# A Two-Helix Minibinder Against a Stephania Glutaredoxin Domain-Containing Protein

The target is a glutaredoxin domain-containing protein from Stephania.

Target sequence: MNESPSTTRRMSTTCTVKSMVSENTVVLVGRRGCYMCYVMKRLLVGIGADPVVYEVDSEEGEAVLADELAAMGGGGLPMQFPVVYVGGRMVGGLEKLMGVHISGELEAMLKDVGGL

Starting binder sequence: SEEEESEEDIEEQLKKFYKQVKKRLKKWARKVLKKGKKKGEGSDESKKKILKRIFKLFRLIKEIFKEALEKKNN

Structure prediction before any mutation:
């Protein structure tokens, strides 16, 4: 997309995160070393999901990642990391994840995409 | 002098986060109980399922934070 910088173009991160979100039932995207990311991963496992975890190293990496995920059209710009995607669509952070679980919607989403 | 370790108080950060999560789950449970009063008791089965899921989240989150705190102390 951007042309000038040859060292930081989409070859390392952009293609991988789009593929992971599209190809995996549940993806947790977050920053390496973040305790909320650890908590959300364990929560997803406890609910019965099997998340694939994608981590970035820095705040700058998060910003680039947010732009790439927003460009996918799968649910808009993430409000903050960590964020969960189910079936290629953004669910959101911990509050939203809890909400869709409590309502039963998460179970329905997992069943629909074959994550049952 | 000020050390960088004080900003890395992992235990305090985890406790603050845990308190926030508990508050939100309690608020959610309250809303479910108040809605049922207004609509009558005909949807009690639906409320019971939602409350069970909220209670299970309380238990899961409590266990997860305990594990996180124990791991950080190592």
């Amino acid at each position: 997309m951007n042309e000038s910088p040859s060292t930081t173009r989409r070859m390392s991160t952009t293609c991988t995160v789009k593929s992971m979100v599209s190809e995996n039932t549940v993806v947790l995207v977050g920053r390496r070393g973040c305790y909320m990311c650890y908590v959300m991963k364990r929560l997803l496992v406890g609910i019965g999901a099997d998340p694939v975890v994608y981590e970035v190293d820095s705040e700058e990496g998060e910003a680039v990642l947010a732009d790439e995920l927003a460009a996918m059209g799968g649910g808009g710009l993430p409000m903050q990391f960590p964020v969960v995607y189910v079936g290629g669509r953004m669910v959101g952070g911990l509050e939203k994840l809890m909400g869709v679980h409590i309502s039963g919607e998460l179970e329905a989403m997992l069943k629909d995409v074959g994550g049952l | 002098s000020e050390e960088e370790e004080s900003e890395e108080d992992i235990e305090e950060q985890l406790k603050k986060f845990y308190k926030q999560v508990k508050k939100r789950l309690k608020k959610w449970a309250r809303k479910v109980l108040k809605k049922g009063k207004k609509k009558g008791e005909g949807s009690d089965e639906s409320k019971k399922k939602i409350l069970k899921r909220i209670f299970k989240l309380f238990r899961l989150i409590k266990e997860i934070f305990k594990e996180a705190l124990e791991k950080k102390n190592n």

All structures and all statements about binding below are computed; none is measured in an experiment.

## 1. R24→Y, I50→V, L60→N, F65→I

The first candidate carries R24→Y on helix 1 of the binder and I50→V, L60→N and F65→I on helix 2. In the starting design, R24 lies against the target's E95 and forms a salt bridge with it. I50 only grazes target I102, L60 sits against L43 and G46, and F65 covers V39.

Introducing R24→Y, I50→V, L60→N and F65→I into the binder is predicted to leave its affinity for the target about unchanged, so the starting design remains the running best. Y24 trades the salt bridge for side-chain hydrogen bonds to the backbone of target E95 and G99, and also reaches M98. N60 keeps only slight contact with L43 and G46, and I65 loses V39. The new contacts of Y24 may offset these losses.

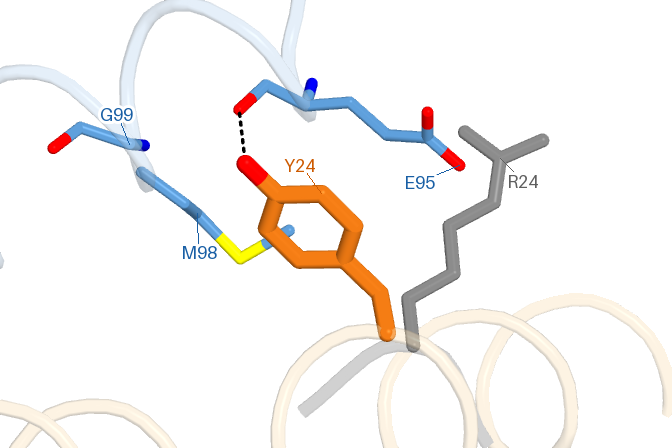
Close-up of R24→Y with target residues E95, M98 and G99; the old side chain is gray, the new one orange and the target's residues blue. Dashes in these pictures mark polar contacts in a single prediction; the text goes by what most predictions agree on, which may be fewer bonds.

## 2. I50→A, I54→E, L57→D, K72→Y

This candidate changes four helix 2 residues: I50→A, I54→E, L57→D and K72→Y. In the running best, L57 is buried among target L43, I47, M98, H101 and I102, and I54 rests on I102. I50 and K72 make only marginal contact, with I102 and Y35 respectively.

With these four edits in place, the binder plausibly binds the target much worse, according to the prediction. The running best is kept. The model gives no trustworthy placement for this candidate, so its new contacts cannot be described. A likely reason is that I54→E and L57→D put negative charge where greasy side chains met a largely nonpolar surface.

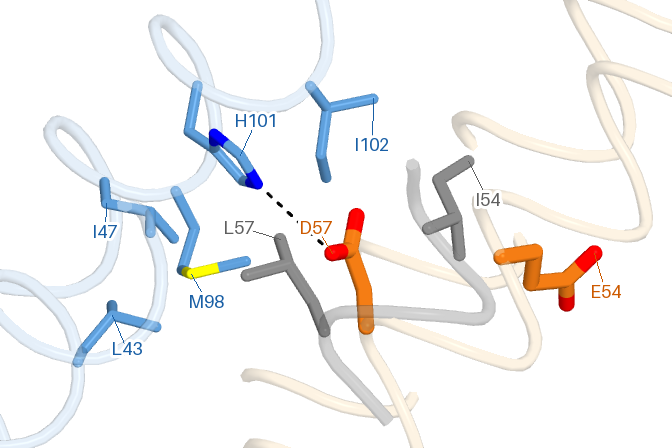
Close-up of L57→D and I54→E with target residues L43, I47, M98, H101 and I102.

## 3. I10→V, L14→F, F65→Y, E67→Q

Two edits fall on helix 1, I10→V and L14→F, and two on helix 2, F65→Y and E67→Q. I10 and L14 both rest against target Y35. F65 covers V39, and E67 forms a salt bridge with R42.

Upon I10→V, L14→F, F65→Y and E67→Q, the complex with the target is predicted to form about as readily as with the running best, which stays in place. V10 still meets Y35, and F14 reaches both Y35 and V39. Y65 has no steady partner on the target, while Q67 replaces the salt bridge with a hydrogen bond to R42. The larger aromatic ring at position 14 may make up for what position 65 loses at V39.

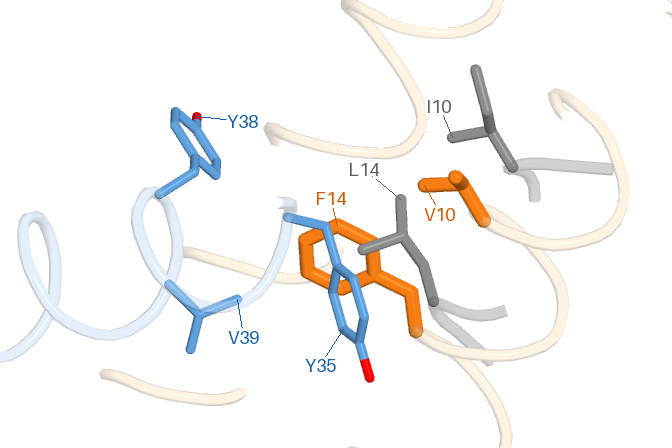
Close-up of L14→F and I10→V with target residues Y35, Y38 and V39.

## 4. F17→E, I54→W, I64→Q

F17→E lies on helix 1, and I54→W and I64→Q lie on helix 2. F17 touches target M36, V39 and L94. I54 rests on I102, and I64 fits among V39, R42 and L43.

The set F17→E, I54→W and I64→Q, compared with the running best, is predicted to reduce affinity for the target severely. The running best does not change. Again, no reliable placement emerges, so there are no new contacts to report. Two nonpolar residues become polar or charged and a third becomes much bulkier, which probably disrupts the greasy core of the interface. The candidate does not show which edit matters most.

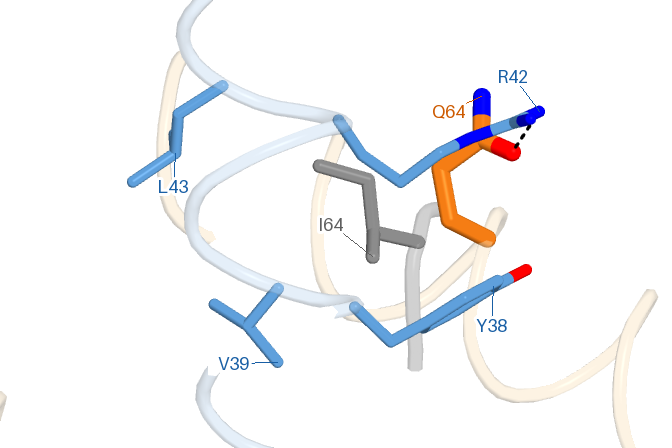
Close-up of I64→Q with target residues Y38, V39, R42 and L43.

## 5. E8→K, R24→L, I64→V, K72→V

The edits are E8→K and R24→L on helix 1, with I64→V and K72→V on helix 2. E8 has no steady contact with the target. R24 pairs with target E95, I64 meets V39, R42 and L43, and K72 only brushes Y35.

Introducing E8→K, R24→L, I64→V and K72→V into the binder is predicted to increase its affinity for the target. All four edits are carried forward in a new running best. L24 gives up the salt bridge but rests on both E95 and M98, and V72 now settles against Y35. V64 keeps V39 and R42 while letting go of L43. The added nonpolar contact with M98 and Y35 may explain the gain, though no edit is tested alone.

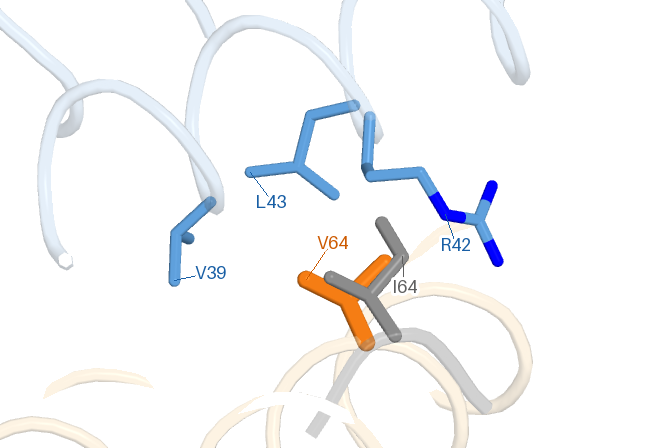
Close-up of I64→V with target residues V39, R42 and L43.

## 6. L24→P, I50→V, V64→I, K71→P

This candidate has L24→P on helix 1 and I50→V, V64→I and K71→P on helix 2. L24 spans target E95 and M98, I50 grazes I102, V64 meets V39 and R42, and K71 lies along Y38.

With L24→P, I50→V, V64→I and K71→P in place, the binder plausibly binds the target worse, by prediction, and the running best is retained. P24 keeps E95 but loses M98, and P71 loses Y38. I64 regains L43. Elsewhere, F65 and A68 drop their contacts with V39 and Y38. Proline fits poorly within a helix, so the two prolines are the likeliest source of the trouble.

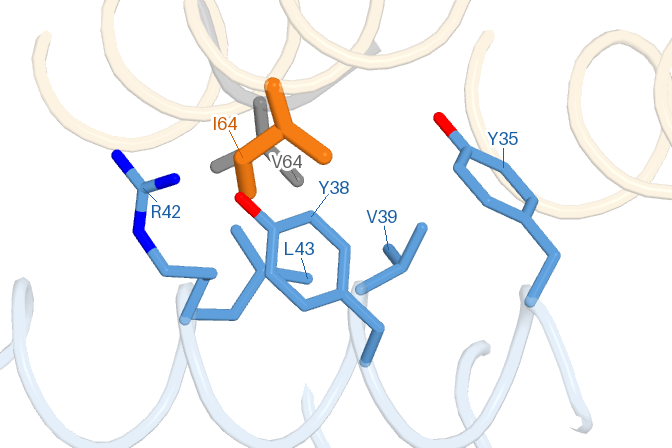
Close-up of V64→I with target residues Y35, Y38, V39, R42 and L43.

## 7. I10→Q, R53→T, L60→S, A68→D

I10→Q is on helix 1; R53→T, L60→S and A68→D are on helix 2. I10 rests on target Y35. R53 spans H101 and I102, hydrogen-bonds through its side chain to the backbone of I102, and forms a salt bridge with E107. L60 covers L43 and G46, and A68 sits on Y38.

Upon these four edits, the complex with the target is predicted to form far less readily, and the running best stands. The binder shifts in its modelled position. Q10 loses Y35, T53 makes only light contacts, S60 hydrogen-bonds to R42, and D68 hydrogen-bonds to Y35. I54 no longer rests on I102, and L57 leaves M98. Small or polar replacements probably hold the original placement less well than the residues they replace.

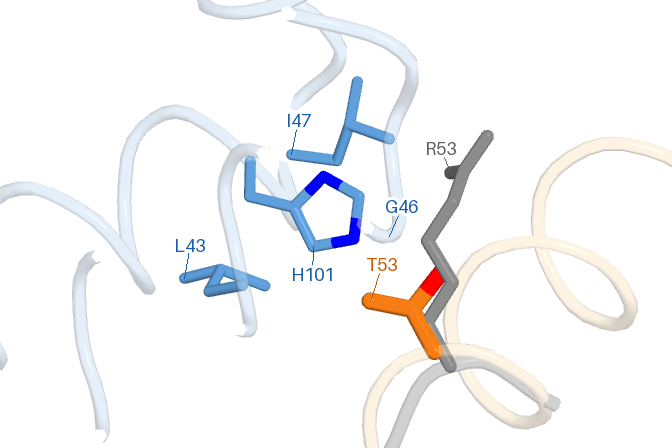
Close-up of R53→T, with the old binder laid onto the new pose, and target residues L43, G46, I47 and H101.

## 8. F17→E, R53→L, E67→Q

This candidate combines F17→E on helix 1 with R53→L and E67→Q on helix 2. F17 touches target M36 and L94. R53 holds H101, I102 and E107, while E67 hydrogen-bonds to Y38 and forms a salt bridge with R42.

The set F17→E, R53→L and E67→Q, compared with the running best, is predicted to preserve affinity for the target, more or less. Nothing is carried forward. E17 still meets M36, but L53 and Q67 are left with only light contacts. In compensation, I61 reaches M98 and F65 reaches L94. These nonpolar gains may balance the lost polar contacts, although the contact picture alone would suggest a weaker binder.

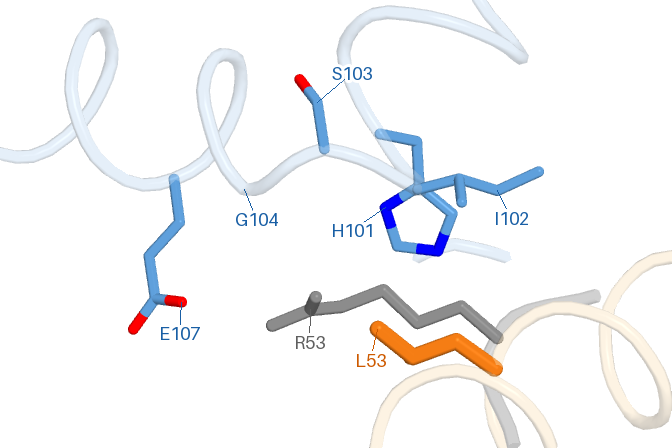
Close-up of R53→L with target residues H101, I102, S103, G104 and E107.

## 9. F17→M, L24→W, A68→L

Helix 1 receives F17→M and L24→W, and helix 2 receives A68→L. F17 touches target M36 and L94, L24 touches E95 and M98, and A68 rests on Y38.

Introducing F17→M, L24→W and A68→L into the binder is predicted to increase its affinity for the target, and all three edits pass into the new running best. M17 keeps M36. W24 covers L94, E95 and M98 and adds a hydrogen bond to E95. L68 spans Y35 and Y38, and V64 also gains Y38. Larger nonpolar surface at positions 24 and 68 is the likely reason, but the two are not separated here.

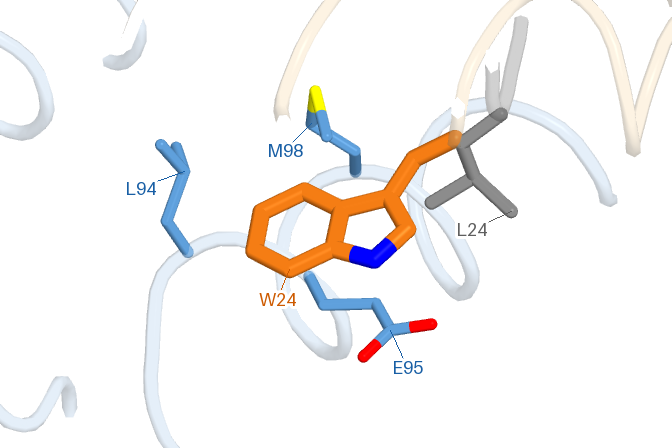
Close-up of L24→W with target residues L94, E95 and M98.

## 10. L25→K, I50→M, R53→A, K56→Q

L25→K is on helix 1, and I50→M, R53→A and K56→Q are on helix 2. L25 lightly touches target M98 and I102, and I50 lightly touches I102. R53 engages H101, I102 and E107, while K56 skims G46.

With L25→K, I50→M, R53→A and K56→Q in place, the binder plausibly binds the target worse, the model predicts. The running best holds. M50 gains a firmer contact with I102, but K25 finds no partner, A53 keeps only I102, and Q56 merely skims H101. V21 also leaves M98. The charge at position 25 and the shortened side chain at 53 are both plausible causes.

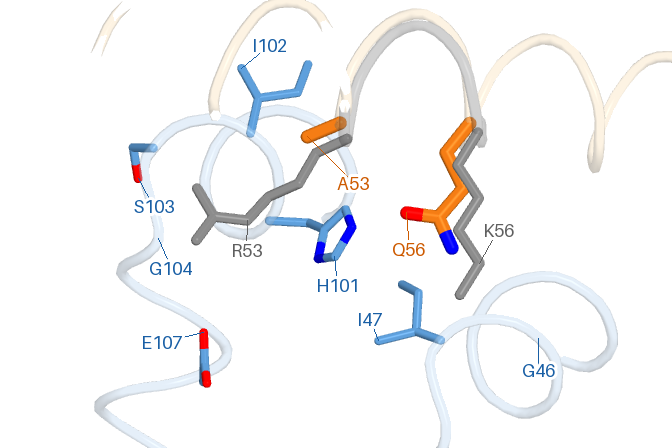
Close-up of R53→A and K56→Q with target residues G46, I47, H101, I102, S103, G104 and E107.

## 11. R53→H, I54→V, V64→A, L68→V

All four edits are on helix 2: R53→H, I54→V, V64→A and L68→V. R53 engages target H101, I102 and E107, and I54 rests on I102. V64 meets Y38, V39 and R42, and L68 spans Y35 and Y38.

Upon R53→H, I54→V, V64→A and L68→V, the complex with the target is predicted to form far less readily, leaving the running best as it was. H53 contacts only H101, which it also hydrogen-bonds. V54 and V68 keep their partners, while A64 loses Y38. On helix 1, W24 loses its hydrogen bond to E95. Three nonpolar side chains shrink at once, which may leave the interface loosely filled.

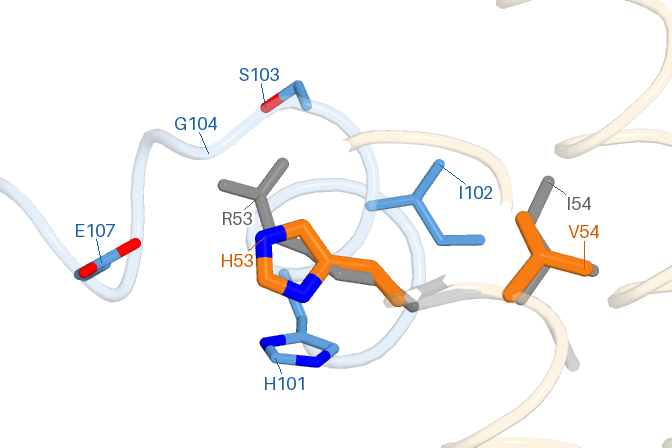
Close-up of R53→H and I54→V with target residues H101, I102, S103, G104 and E107.

## 12. D9→E, I10→S, W28→Q

The three edits D9→E, I10→S and W28→Q all sit on helix 1. D9 makes no steady contact with the target, I10 rests on Y35, and W28 covers G99 and I102.

The set D9→E, I10→S and W28→Q, compared with the running best, is predicted to preserve affinity for the target approximately. The running best is unchanged. S10 now only grazes Y35, and Q28 keeps I102 but not G99. Nearby, Q13 moves onto Y35 and W24 onto I102, though W24 leaves L94. These neighboring contacts may cover for the smaller side chains.

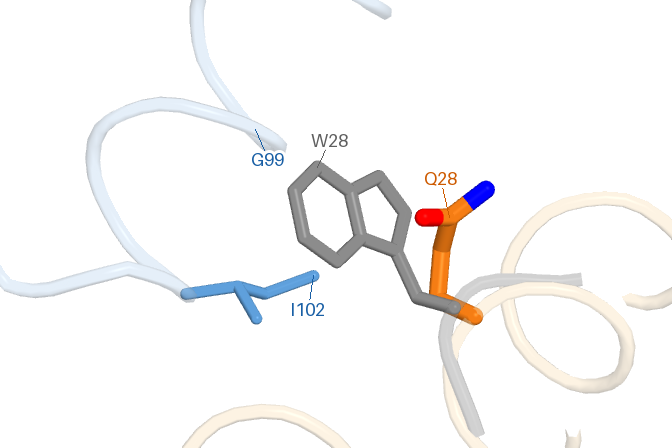
Close-up of W28→Q with target residues G99 and I102.

## 13. I54→Y, F65→L, L68→M, V72→I

Helix 2 carries every edit: I54→Y, F65→L, L68→M and V72→I. I54 rests on target I102, F65 on V39, and L68 on Y35 and Y38. V72 just reaches Y35.

Introducing I54→Y, F65→L, L68→M and V72→I into the binder is predicted to decrease its affinity for the target greatly, and the running best is kept. Y54 only grazes I102, while L65 and I72 have no steady partner. M68 keeps Y35 and Y38 and adds V39. The loss at position 65 explains little by itself, since earlier candidates lost the same contact without a predicted penalty. The weakened fit of the bulkier, more polar Y54 is a likelier cause.

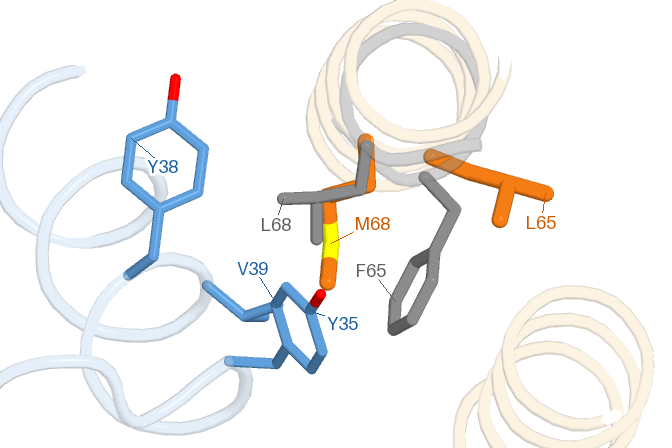
Close-up of L68→M and F65→L with target residues Y35, Y38 and V39.

## 14. K27→E, R53→N, I54→R, L60→M

K27→E is on helix 1; R53→N, I54→R and L60→M are on helix 2. K27 has no steady contact. R53 engages target H101, I102 and E107, I54 rests on I102, and L60 covers L43 and G46.

With K27→E, R53→N, I54→R and L60→M in place, the binder plausibly binds the target worse, again by prediction, and no edit is kept. N53 holds H101 and I102 and hydrogen-bonds to the backbone of H101. R54 only skims I102, and M60 loses L43. A new salt bridge from K49 to E107 does not rescue the candidate. E27 now sits near the target's E95, where like charges should repel.

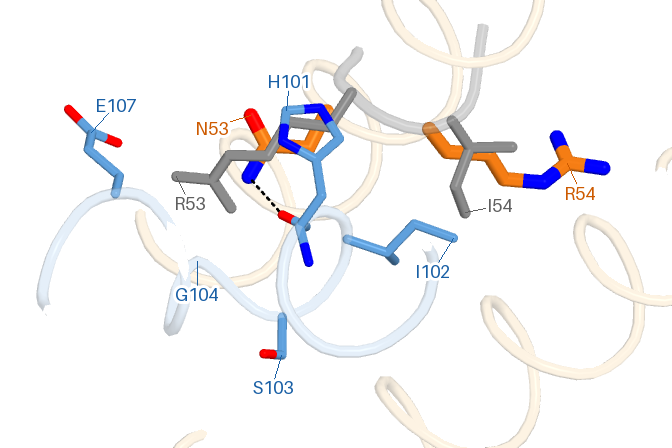
Close-up of R53→N and I54→R with target residues H101, I102, S103, G104 and E107.

## 15. M17→H, L25→V, I50→H, L68→A

The edits are M17→H and L25→V on helix 1, and I50→H and L68→A on helix 2. M17 rests on target M36, L25 lightly touches M98 and I102, I50 grazes I102, and L68 spans Y35 and Y38.

Upon M17→H, L25→V, I50→H and L68→A, the complex with the target is predicted to form far less readily. The running best carries on. H17 keeps M36 and V25 settles on I102, but H50 has no steady partner and A68 loses Y35. V64 exchanges Y38 for L43. The smaller side chain at position 68 probably contributes, though the contacts hardly account for so large a drop.

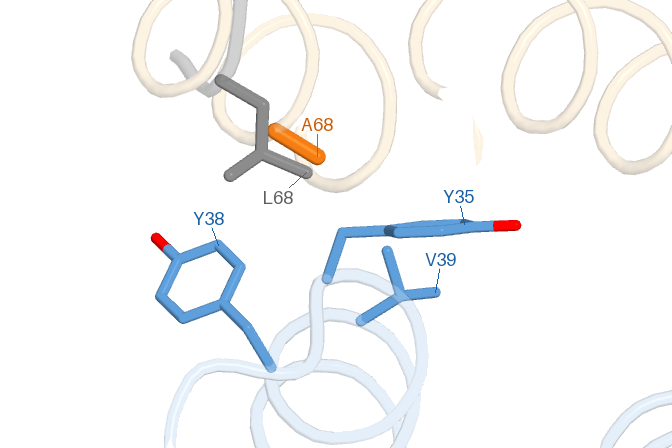
Close-up of L68→A with target residues Y35, Y38 and V39.

## 16. I10→V, K27→L, L57→A, I61→V

Helix 1 has I10→V and K27→L; helix 2 has L57→A and I61→V. I10 rests on target Y35, and K27 has no steady contact. L57 is enclosed by L43, M98, H101 and I102, and I61 lightly touches V39 and L43.

The set I10→V, K27→L, L57→A and I61→V, compared with the running best, is predicted to reduce affinity for the target, so the running best is retained. V10 keeps Y35 and L27 gains nothing. A57 has only faint contact with M98 and I102, and V61 with L43 and M98. V21 and W24 both lose M98. The much smaller side chain at position 57 likely leaves a gap in the nonpolar core.

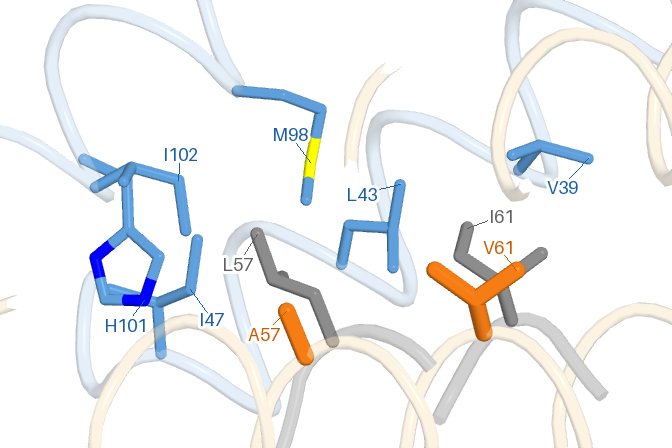
Close-up of L57→A and I61→V with target residues V39, L43, I47, M98, H101 and I102.

## 17. I10→K, I50→E, L60→F, K71→M

I10→K is on helix 1, and I50→E, L60→F and K71→M are on helix 2. I10 rests on target Y35, and I50 grazes I102. L60 covers L43 and G46, and K71 only skims Y38.

Introducing I10→K, I50→E, L60→F and K71→M into the binder is predicted to increase its affinity for the target. All four become part of the new running best. K10 is reduced to a light touch on Y35, but Q13 and V72 now rest there. E50 meets I102 and S103, F60 covers R42 and L43, and M71 settles on Y38. R53 loses its salt bridge with E107. Greater nonpolar contact from F60 and M71 may outweigh that loss, but the edits are not tested separately.

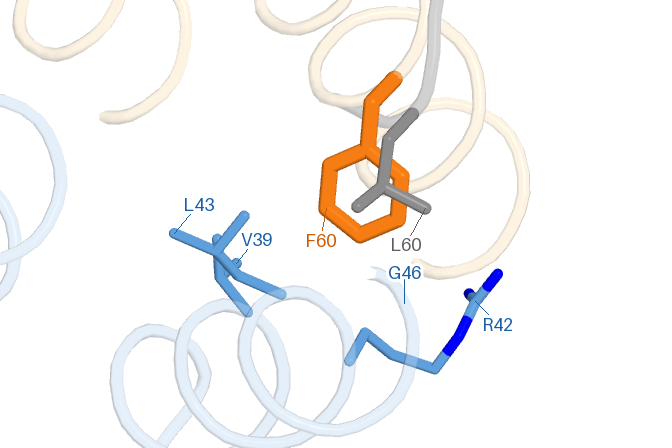
Close-up of L60→F with target residues V39, R42, L43 and G46.

## 18. M17→A, V21→M, R53→E, E67→Y

M17→A and V21→M lie on helix 1, R53→E and E67→Y on helix 2. M17 touches target Y35 and M36, and V21 touches L94 and M98. R53 holds H101 and I102, while E67 hydrogen-bonds to Y38 and forms a salt bridge with R42.

With M17→A, V21→M, R53→E and E67→Y in place, the binder plausibly binds the target worse, as modelled, and the running best stays. A17 reaches nothing, M21 swaps M98 for M36, E53 keeps only a hydrogen bond to H101, and Y67 rests on Y38 without the salt bridge. K27 also loses its salt bridge with E95. The loss of both nonpolar and charged contacts fits the result.

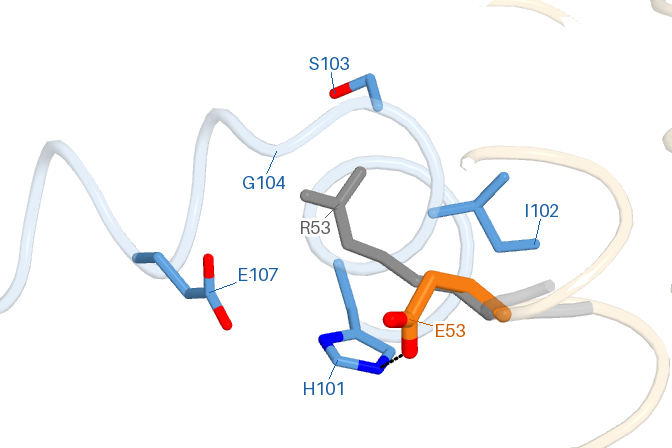
Close-up of R53→E with target residues H101, I102, S103, G104 and E107.

## 19. W28→Q, R30→K, V32→K, K56→D

W28→Q, R30→K and V32→K are on helix 1, and K56→D is on helix 2. W28 covers target G99 and I102 and hydrogen-bonds through its side chain to the backbone of E95. V32 grazes I102; R30 and K56 have no steady contact.

Upon W28→Q, R30→K, V32→K and K56→D, the complex with the target is predicted to form about as readily, and none of the edits is adopted. Q28 keeps only I102, and the other three replacements have no steady partner. K10 gains Y35 and W24 gains I102, while V21 and W24 lose L94 and L25 loses M98. The contacts do not clearly explain why these losses cost so little.

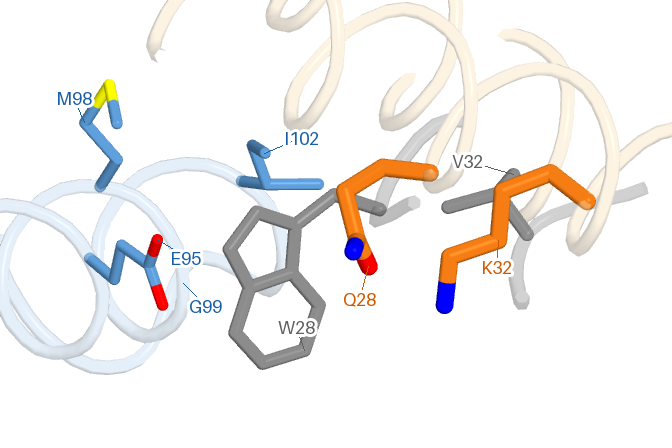
Close-up of W28→Q and V32→K with target residues E95, M98, G99 and I102.

## Final design

The overall best is the running best set by candidate 17, predicted to bind far better than the starting design. It differs from the start by E8→K, I10→K, F17→M, R24→W, I50→E, L60→F, I64→V, A68→L, K71→M and K72→V.

Final binder sequence: SEEEESEKDKEEQLKKMYKQVKKWLKKWARKVLKKGKKKGEGSDESKKKELKRIFKLFRFIKEVFKELLEMVNN

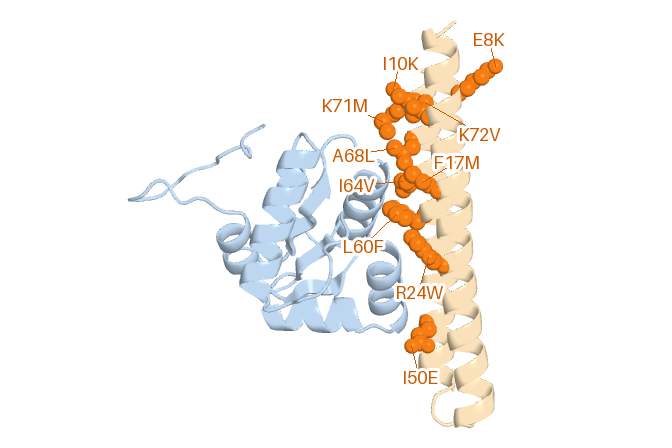
The whole final complex, with the target pale blue, the binder pale orange and the side chains that differ from the start shown as orange spheres.

## What this target wants from a binder

The predictions favor a nonpolar seam along helix 2. Position 57 calls for a leucine-sized side chain among target L43, M98, H101 and I102; both aspartate and alanine appear in weaker candidates. Position 54 favors isoleucine against I102, since candidates with E, W, V, Y or R there all fare worse, though always alongside other edits. Position 64 favors valine; glutamine, alanine and a return to isoleucine all accompany losses.

Position 68 favors leucine across Y35 and Y38, with D, V, M and A all found in weaker candidates. Position 60 appears to suit phenylalanine beside R42 and L43, and position 71 methionine on Y38, each supported by a single improved set. On helix 1, position 24 rewards a broad nonpolar side chain, with tryptophan covering L94, E95 and M98, while proline is best avoided.

Other positions are more forgiving or less clear. W28→Q is tolerated twice, and F65 can become I or Y without a predicted cost. R53 accompanies losses when changed to T, A, H, N or E, yet leucine is tolerated in one set, so its polar contacts look helpful rather than essential. Glutamate at position 17 appears in one failed set and one neutral set, so its effect depends on context or on its companions.

Above all, the predictions advise against placing charge in the nonpolar seam, shrinking its side chains, or setting negative charge near the target's E95. Because edits were nearly always combined, these are preferences to test one at a time, not settled rules.